Tuning a nanobody against a SprT-like protein

The starting design was a 119-residue nanobody that sat against a SprT-like domain-containing protein from Pseudomonadota using all three CDR loops. Every structure and binding effect described here was predicted from computer models of the interface, not measured.

Target sequence: MRKRTTDGRETPGPGGRLHLTPDCMENAYEYLRTTLPFRRMNLPHADNLVFRVMGARDRFGHFRGRIKTKPELNEIGVSIRVVKSTDLLMATMAHEMIHLYQHENGSCTRSSHNSEFERIAARVCRIHGFDRETF

Starting nanobody: QVQLVESGGGLVQPGGSLRLSCAASGSISSFHMVGWYRQAPGEQRESVASMISEESIEYADSVKGRFTISRDNAKNTVALQMNSLKPEDTAVYYCHAAKAFRRYLISYWGQGTQVTVSS

Computed backbone of the complex, before any changes:
């Protein structure tokens, strides 16, 4: 564990931060997939997804179905620019996994955050301790 | 609605220092990211400094080592300390804050403060 010792105002520097890689995303996905509530939701194994590190500054992540390069696979992306902690990686991954679930079950609507999404999100946030307001 | 108000701009000689301050109407601790951008006439607005946490701060290469971003949650302010100023730092400087919503970042901008570095 690294502690920060200062005599006053903190200075900027290359302190500790998440080293975001596709492997990190895969491990986060598999942890969540094998715990509640996702464990009961029959989500595909990580080997059947594409995990992409993004550079977006305006969002934490995305879900994209039927990607062009592998039309049989779905993609989950996470932004290296804005997701700087394991807590944020887990919350972001869980959010996109709800979209994956709805895609796999054909329950997507024009509103991507429909009532089904909100019910699952509330349960996910309760179980894993994510901030419901920002999720 | 969040409002951001910059202060501290002005005219300064090369090699001088200025401290910009940005006051927020909402709690600054609720923002995922705070930062400063600048825009010179005829150019695109560019990121100067951004802060997610004390351990995740990024600076433009052109200002690294000279500028320091900080925030004071008790005073609800974000600051940019600018040292060793150069004529190429002349620009309108904008306070920026981003709040998380549904895994998106919603940006809020101040109206800007002019910094002019000239003999």
């Amino acid at each position: 564990m690294r502690k920060r010792t200062t005599d006053g105002r903190e200075t900027p520097g290359p302190g500790g931060r998440l080293h975001l890689t596709p492997d990190c995303m895969e491990n986060a996905y598999e942890y969540l997939r094998t715990t509640l509530p996702f464990r009961r939701m029959n989500l595909p194994h990580a080997d059947n997804l594409v995990f992409r590190v993004m550079g977006a500054r305006d969002r934490f992540g995305h879900f994209r179905g039927r990607i062009k390069t592998k039309p049989e696979l779905n993609e989950i992306g996470v932004s290296i620019r804005v997701v700087k902690s394991t807590d944020l990686l887990m919350a972001t991954m869980a959010h996109e996994m709800i979209h994956l679930y709805q895609h796999e079950n054909g329950s997507c609507t024009r509103s991507s955050h429909n009532s089904e999404f909100e019910r699952i999100a509330a349960r996910v946030c309760r179980i894993h301790g994510f901030d419901r307001e920002t999720f | 609605q969040v409002q951001l108000v910059e202060s501290g701009g002005g005219l300064v000689q090369p090699g001088g220092s200025l401290r910009l301050s940005c006051a927020a109407s909402g709690s600054i601790s609720s923002f995922h990211m705070v930062g400063w951008y600048r825009q010179a006439p005829g150019e695109q607005r560019e990121s100067v400094a951004s802060m997610i946490s004390e351990e995740s701060i990024e600076y433009a290469d052109s200002v690294k080592g000279r500028f320091t971003i900080s925030r004071d949650n008790a005073k609800n302010t974000v600051a940019l300390q600018m040292n060793s100023l150069k004529p190429e730092d002349t620009a309108v400087y904008y306070c920026h804050a981003a709040k998380a919503f549904r895994r998106y970042l919603i940006s809020y901008w101040g109206q800007g403060t002019q910094v002019t570095v000239s003999s």

Numbering runs sequentially along each chain, without an antibody scheme. CDR3 made backbone hydrogen bonds to the target's Asp58 and Phe60, CDR1 leaned on target Phe60 and Val82, and CDR2 formed salt bridges with target Arg17, Arg81 and Lys84.

The first mutant changed methionine 33 to isoleucine and leucine 105 to tyrosine. Met33 had grazed target Val82, while Leu105 lay against target Asp58, Phe60 and Val82. The pair was predicted to make the nanobody bind worse. No reliable pose emerged to show which mutation was responsible.

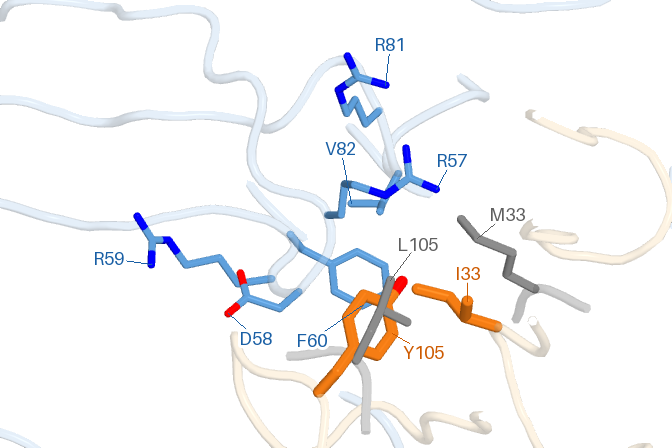
Leucine 105 to tyrosine and methionine 33 to isoleucine, with old side chains gray, new ones orange and target residues, including Asp58, Phe60 and Val82, blue. Only one of the repeated predictions is pictured each time, with dashes for its possible hydrogen bonds; the discussion ignores those that don't recur across predictions.

Next came histidine 32 to aspartate, arginine 102 to lysine and arginine 103 to serine. His32 had touched target Phe60 and Val82, Arg102 had paired with target Glu118, and Arg103 had rested on target Phe60, Thr92 and His95. With these mutations in, predicted affinity fell. The pose was uncertain, though shortening positions 32 and 103 may have sacrificed packing.

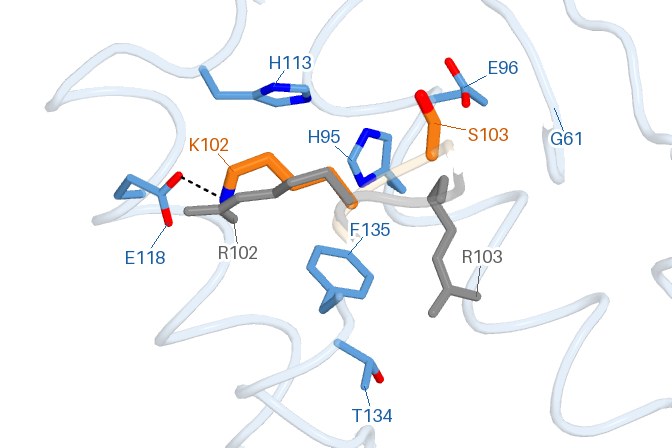
Arginine 103 to serine and arginine 102 to lysine, near target His95, Glu118 and Thr134.

Tyrosine 104, which lay against target Arg59, was changed to phenylalanine. The modelled complex stayed about as stable as before. The ring kept that contact, suggesting the hydroxyl mattered little.

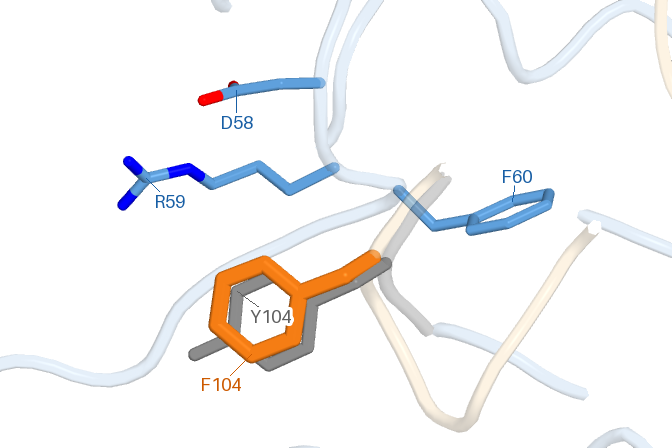
Tyrosine 104 to phenylalanine, beside target Asp58, Arg59 and Phe60.

Phenylalanine 101 to leucine replaced a ring that only brushed target Thr134. According to the model, this likely had no effect on binding. Leu101 found no lasting contact, and the binder's Arg103 lost a hydrogen bond to target Thr92 at no apparent cost.

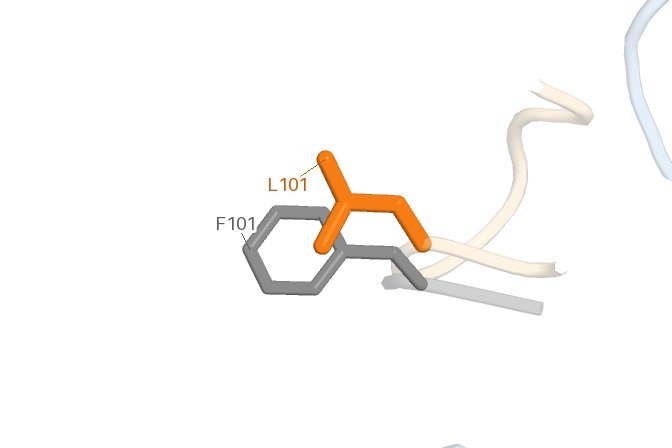
Phenylalanine 101 to leucine, with no target residue close enough to draw.

Another mutant combined alanine 100 to valine, arginine 102 to phenylalanine and tyrosine 104 to tryptophan. On the target, Ala100 had touched Phe60 and Thr134, Arg102 had reached His113 and Glu118, and Tyr104 had met Arg59. This was likely a far poorer binder than the start, and the model found no convincing pose. Added bulk and the loss of a salt bridge were both plausible causes.

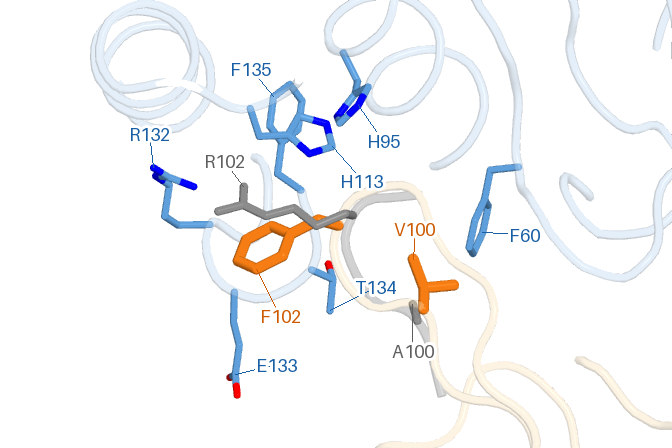
Arginine 102 to phenylalanine and alanine 100 to valine, laid onto the earlier pose near target Phe60, His113 and Thr134.

Histidine 32 to tyrosine came with glutamate 58 to tryptophan and arginine 102 to aspartate. His32 had hydrogen-bonded to the backbone of target Val82, and the other two had supplied the binder's salt bridges. Predicted binding deteriorated. The pose was unresolved, but an aspartate near target Glu118 could have been repelled.

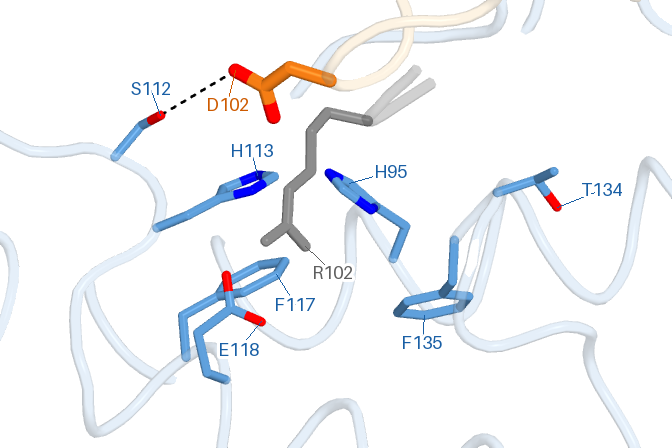
Arginine 102 to aspartate, near target His95, His113 and Glu118.

Histidine 32 to phenylalanine, on its own, altered the ring facing target Phe60 and Val82. It made the nanobody bind better in the model, and this became the best design so far. Phe32 gave up the hydrogen bond, kept both packing partners and added target Leu88. A nonpolar ring probably suited these three hydrophobic side chains better than a polar one.

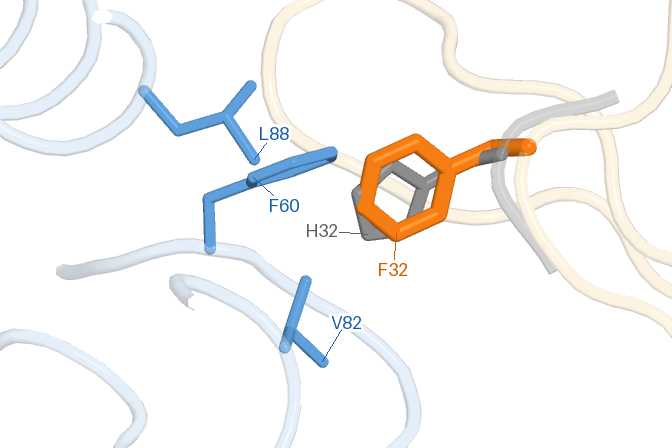
Histidine 32 to phenylalanine, among target Phe60, Val82 and Leu88.

With Phe32 carried forward, the next mutations were glutamate 55 to tryptophan, arginine 102 to tryptophan and leucine 105 to tyrosine. Glu55 had skimmed target Pro14 and Arg17, Arg102 had paired with target Glu118, and Leu105 had covered target Asp58, Phe60 and Val82. When these went in, computed affinity fell sharply. No dependable pose remained, perhaps because the large rings crowded the interface.

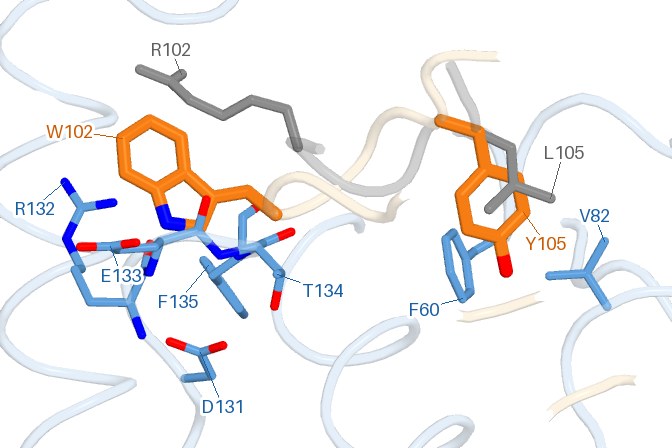
Arginine 102 to tryptophan and leucine 105 to tyrosine, laid onto the earlier pose near target Phe60, Val82 and Thr134.

Alanine 100 to tyrosine enlarged a side chain resting on target Phe60. Owing to this one mutation, the predicted complex weakened greatly and had no clear pose. The space that held a methyl group probably could not take a ring.

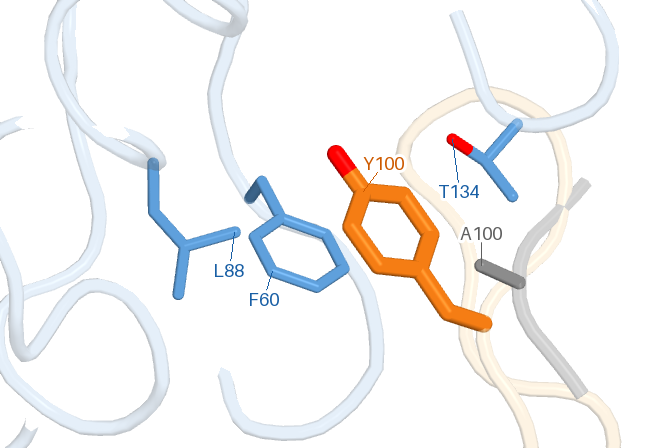
Alanine 100 to tyrosine, near target Phe60, Leu88 and Thr134.

Glutamate 55 to serine, arginine 103 to methionine and tyrosine 104 to serine went in together. Glu55 had been at the fringe, Arg103 had lain across target Phe60, Thr92 and His95 while hydrogen-bonding to Thr134, and Tyr104 had touched target Arg59. By the model's account, the trio likely enhanced binding greatly, and all three were kept.

Met103 retained arginine's packing partners, added target Ala91 and Phe135, and made backbone hydrogen bonds with target Phe60 and Thr134. Ser55 settled against target Gly15, Ser104 made only glancing contact, and the binder's Glu58 lost its salt bridge to target Arg81. Flexible, uncharged methionine may have fitted those largely nonpolar surroundings without the cost of burying a charge, although no mutant separated its effect from that of the serines.

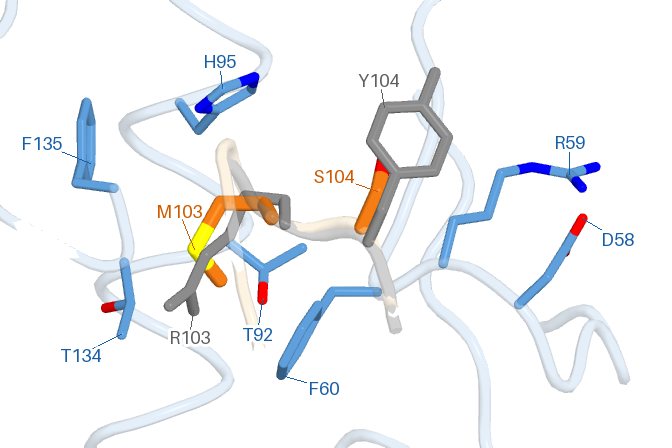
Arginine 103 to methionine and tyrosine 104 to serine, near target Arg59, Phe60, Thr92, His95 and Phe135.

On this new background, phenylalanine 32 to leucine was paired with arginine 102 to glutamine. Phe32 had spanned target Phe60, Val82 and Leu88, and Arg102 had engaged target His113, Glu118 and Thr134. The prediction was a poorer binder than the best design so far. Gln102 kept its partners, with a hydrogen bond replacing the salt bridge, whereas Leu32 reached only target Phe60. The lost packing offered one explanation.

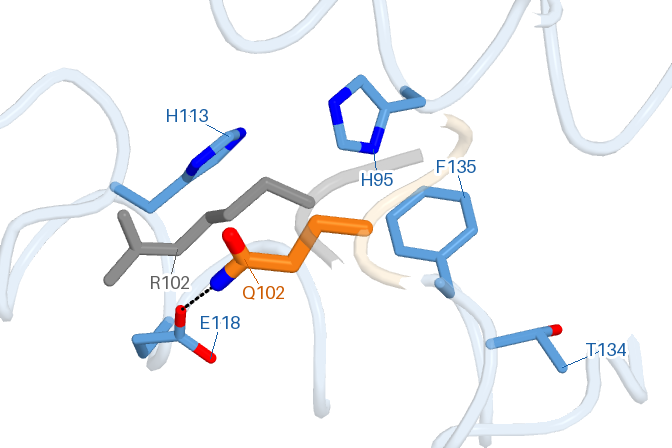
Arginine 102 to glutamine, near target His113, Glu118 and Thr134.

Serine 55 to tryptophan, alanine 100 to asparagine and arginine 102 to lysine followed. Ser55 had touched target Gly15, Ala100 target Phe60 and Thr134, and Arg102 target His113 and Glu118. Modelled binding remained comparable, so none was kept. Trp55 had no stable contact, while Asn100 and Lys102 preserved the old ones. The pose shifted, losing backbone hydrogen bonds to target Asp58 and Phe60 but gaining salt bridges to target Arg57 and Arg81, which may have balanced out.

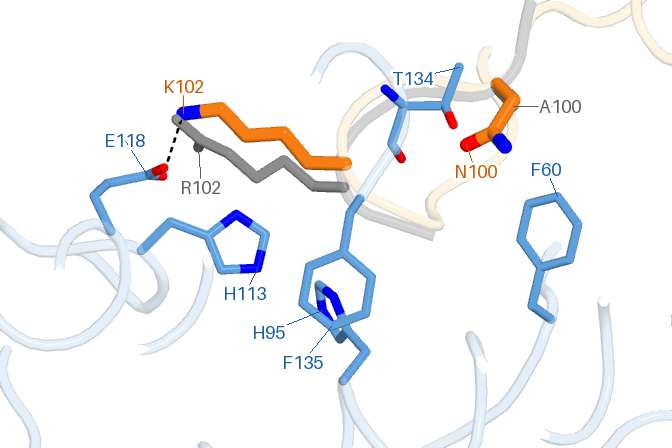
Arginine 102 to lysine and alanine 100 to asparagine, near target Phe60, Glu118 and Thr134.

Phenylalanine 32 to valine and leucine 105 to valine shortened two side chains that shared target Phe60 and Val82. They were predicted to make the nanobody bind worse. Val105 kept its partners and added target Arg57 and Arg59, but Val32 touched only target Phe60, again hinting that position 32 needed reach.

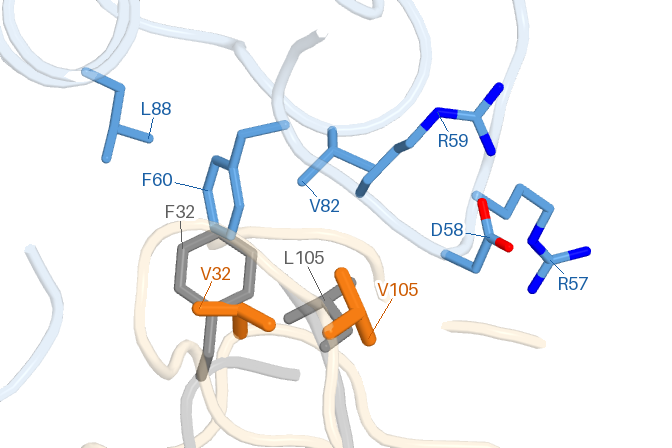
Leucine 105 to valine and phenylalanine 32 to valine, near target Asp58, Phe60, Val82 and Leu88.

Alanine 100 to tyrosine came up again, now in the design with Met103, where the alanine touched target Phe60 and Thr134. With tyrosine in place, expected affinity dropped steeply. Once more there was no trustworthy pose, consistent with too little room.

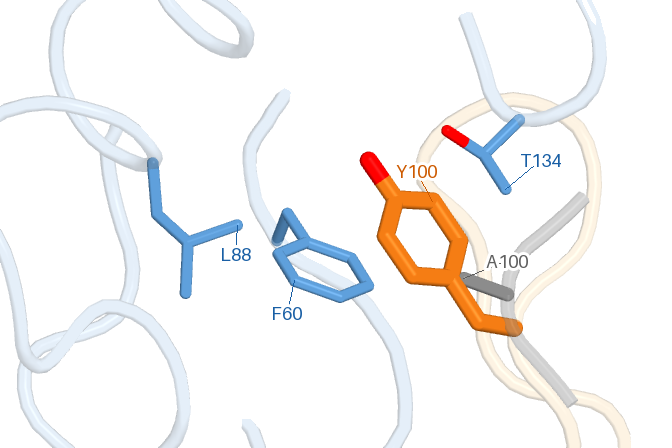
Alanine 100 to tyrosine, beside target Phe60, Leu88 and Thr134.

Arginine 102 to glutamine, this time alone, removed the charge facing target Glu118. The computed complex held about as well as before, and the arginine stayed. Gln102 hydrogen-bonded to target His113 and Glu118, apparently standing in for the salt bridge. That pointed to Leu32 as the liability in the earlier pair.

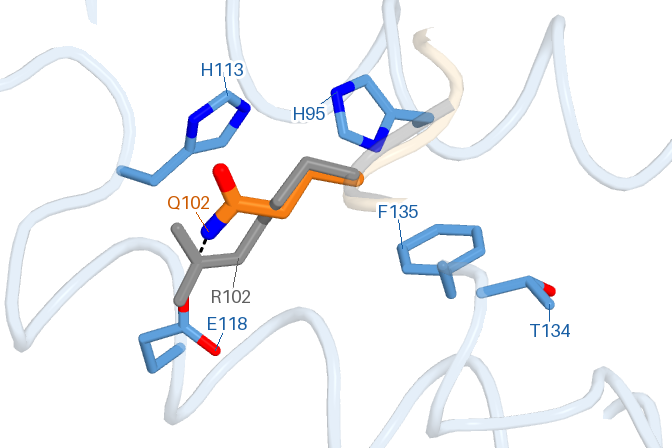
Arginine 102 to glutamine, beside target His113, Glu118 and Thr134.

Phenylalanine 32 to glutamine was combined with isoleucine 52 to valine. Phe32 had covered its hydrophobic patch, and Ile52 had touched target Val82. The model indicated that the pair likely diminished binding. Gln32 kept only target Phe60, and Val52 met target Lys84 instead. Neither now reached target Val82, a possible cause of the decline.

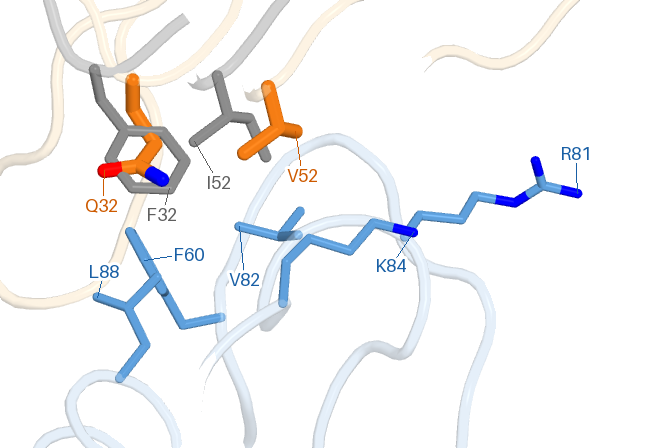
Phenylalanine 32 to glutamine and isoleucine 52 to valine, near target Phe60, Val82, Lys84 and Leu88.

Alanine 98 to glycine went in with leucine 105 to isoleucine. Ala98 had no regular target contact, while Leu105 lay on target Asp58, Phe60 and Val82. Predicted binding improved, and both mutations were kept. Gly98 stayed clear of the target, Ile105 held its backbone hydrogen bond but let go of target Val82, and the binder's framework residue Ser47 met target Arg57. These small changes did not clearly explain the gain.

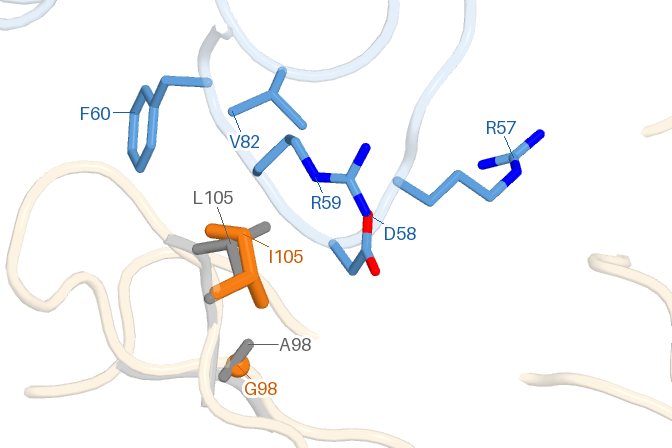
Leucine 105 to isoleucine and alanine 98 to glycine, near target Arg57, Asp58, Phe60 and Val82.

That mutant was the best overall, with a confidently modelled interface and far better predicted binding than the start. Its new residues were Phe32, Ser55, Gly98, Met103, Ser104 and Ile105.

Final nanobody: QVQLVESGGGLVQPGGSLRLSCAASGSISSFFMVGWYRQAPGEQRESVASMISESSIEYADSVKGRFTISRDNAKNTVALQMNSLKPEDTAVYYCHAGKAFRMSIISYWGQGTQVTVSS

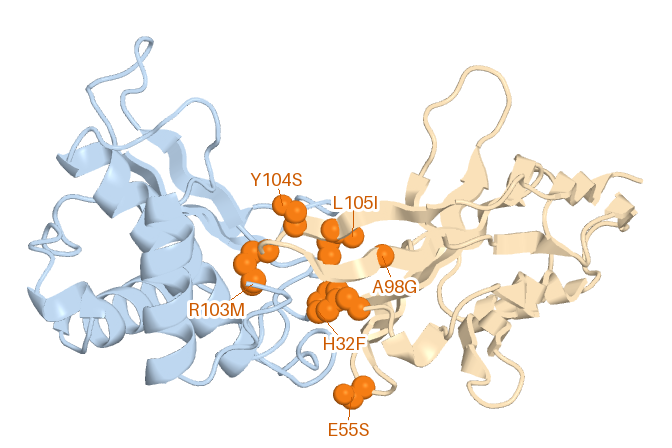
The final complex, with the target pale blue, the binder pale orange and side chains that differ from the start as orange spheres.

Against this target, the predictions favored hydrophobic packing around its Phe60, with CDR3 held by backbone hydrogen bonds to its Asp58, Phe60 and Thr134. On the binder, that meant phenylalanine at 32, methionine at 103 and an aliphatic side chain at 105, though Met103 arrived only with Ser55 and Ser104, and Ile105 only with Gly98. Position 102 suited a positive charge or a hydrogen-bond donor facing target Glu118, while the binder's Ile52 and Glu58 supported the interface at target Val82 and Lys84. Positions 101 and 104 looked more forgiving.

The predictions argued most directly against tyrosine at 100, where compact alanine fitted. They also disfavored every combination that put a nonaromatic residue at 32, an aromatic or acidic one at 102, or tyrosine at 105.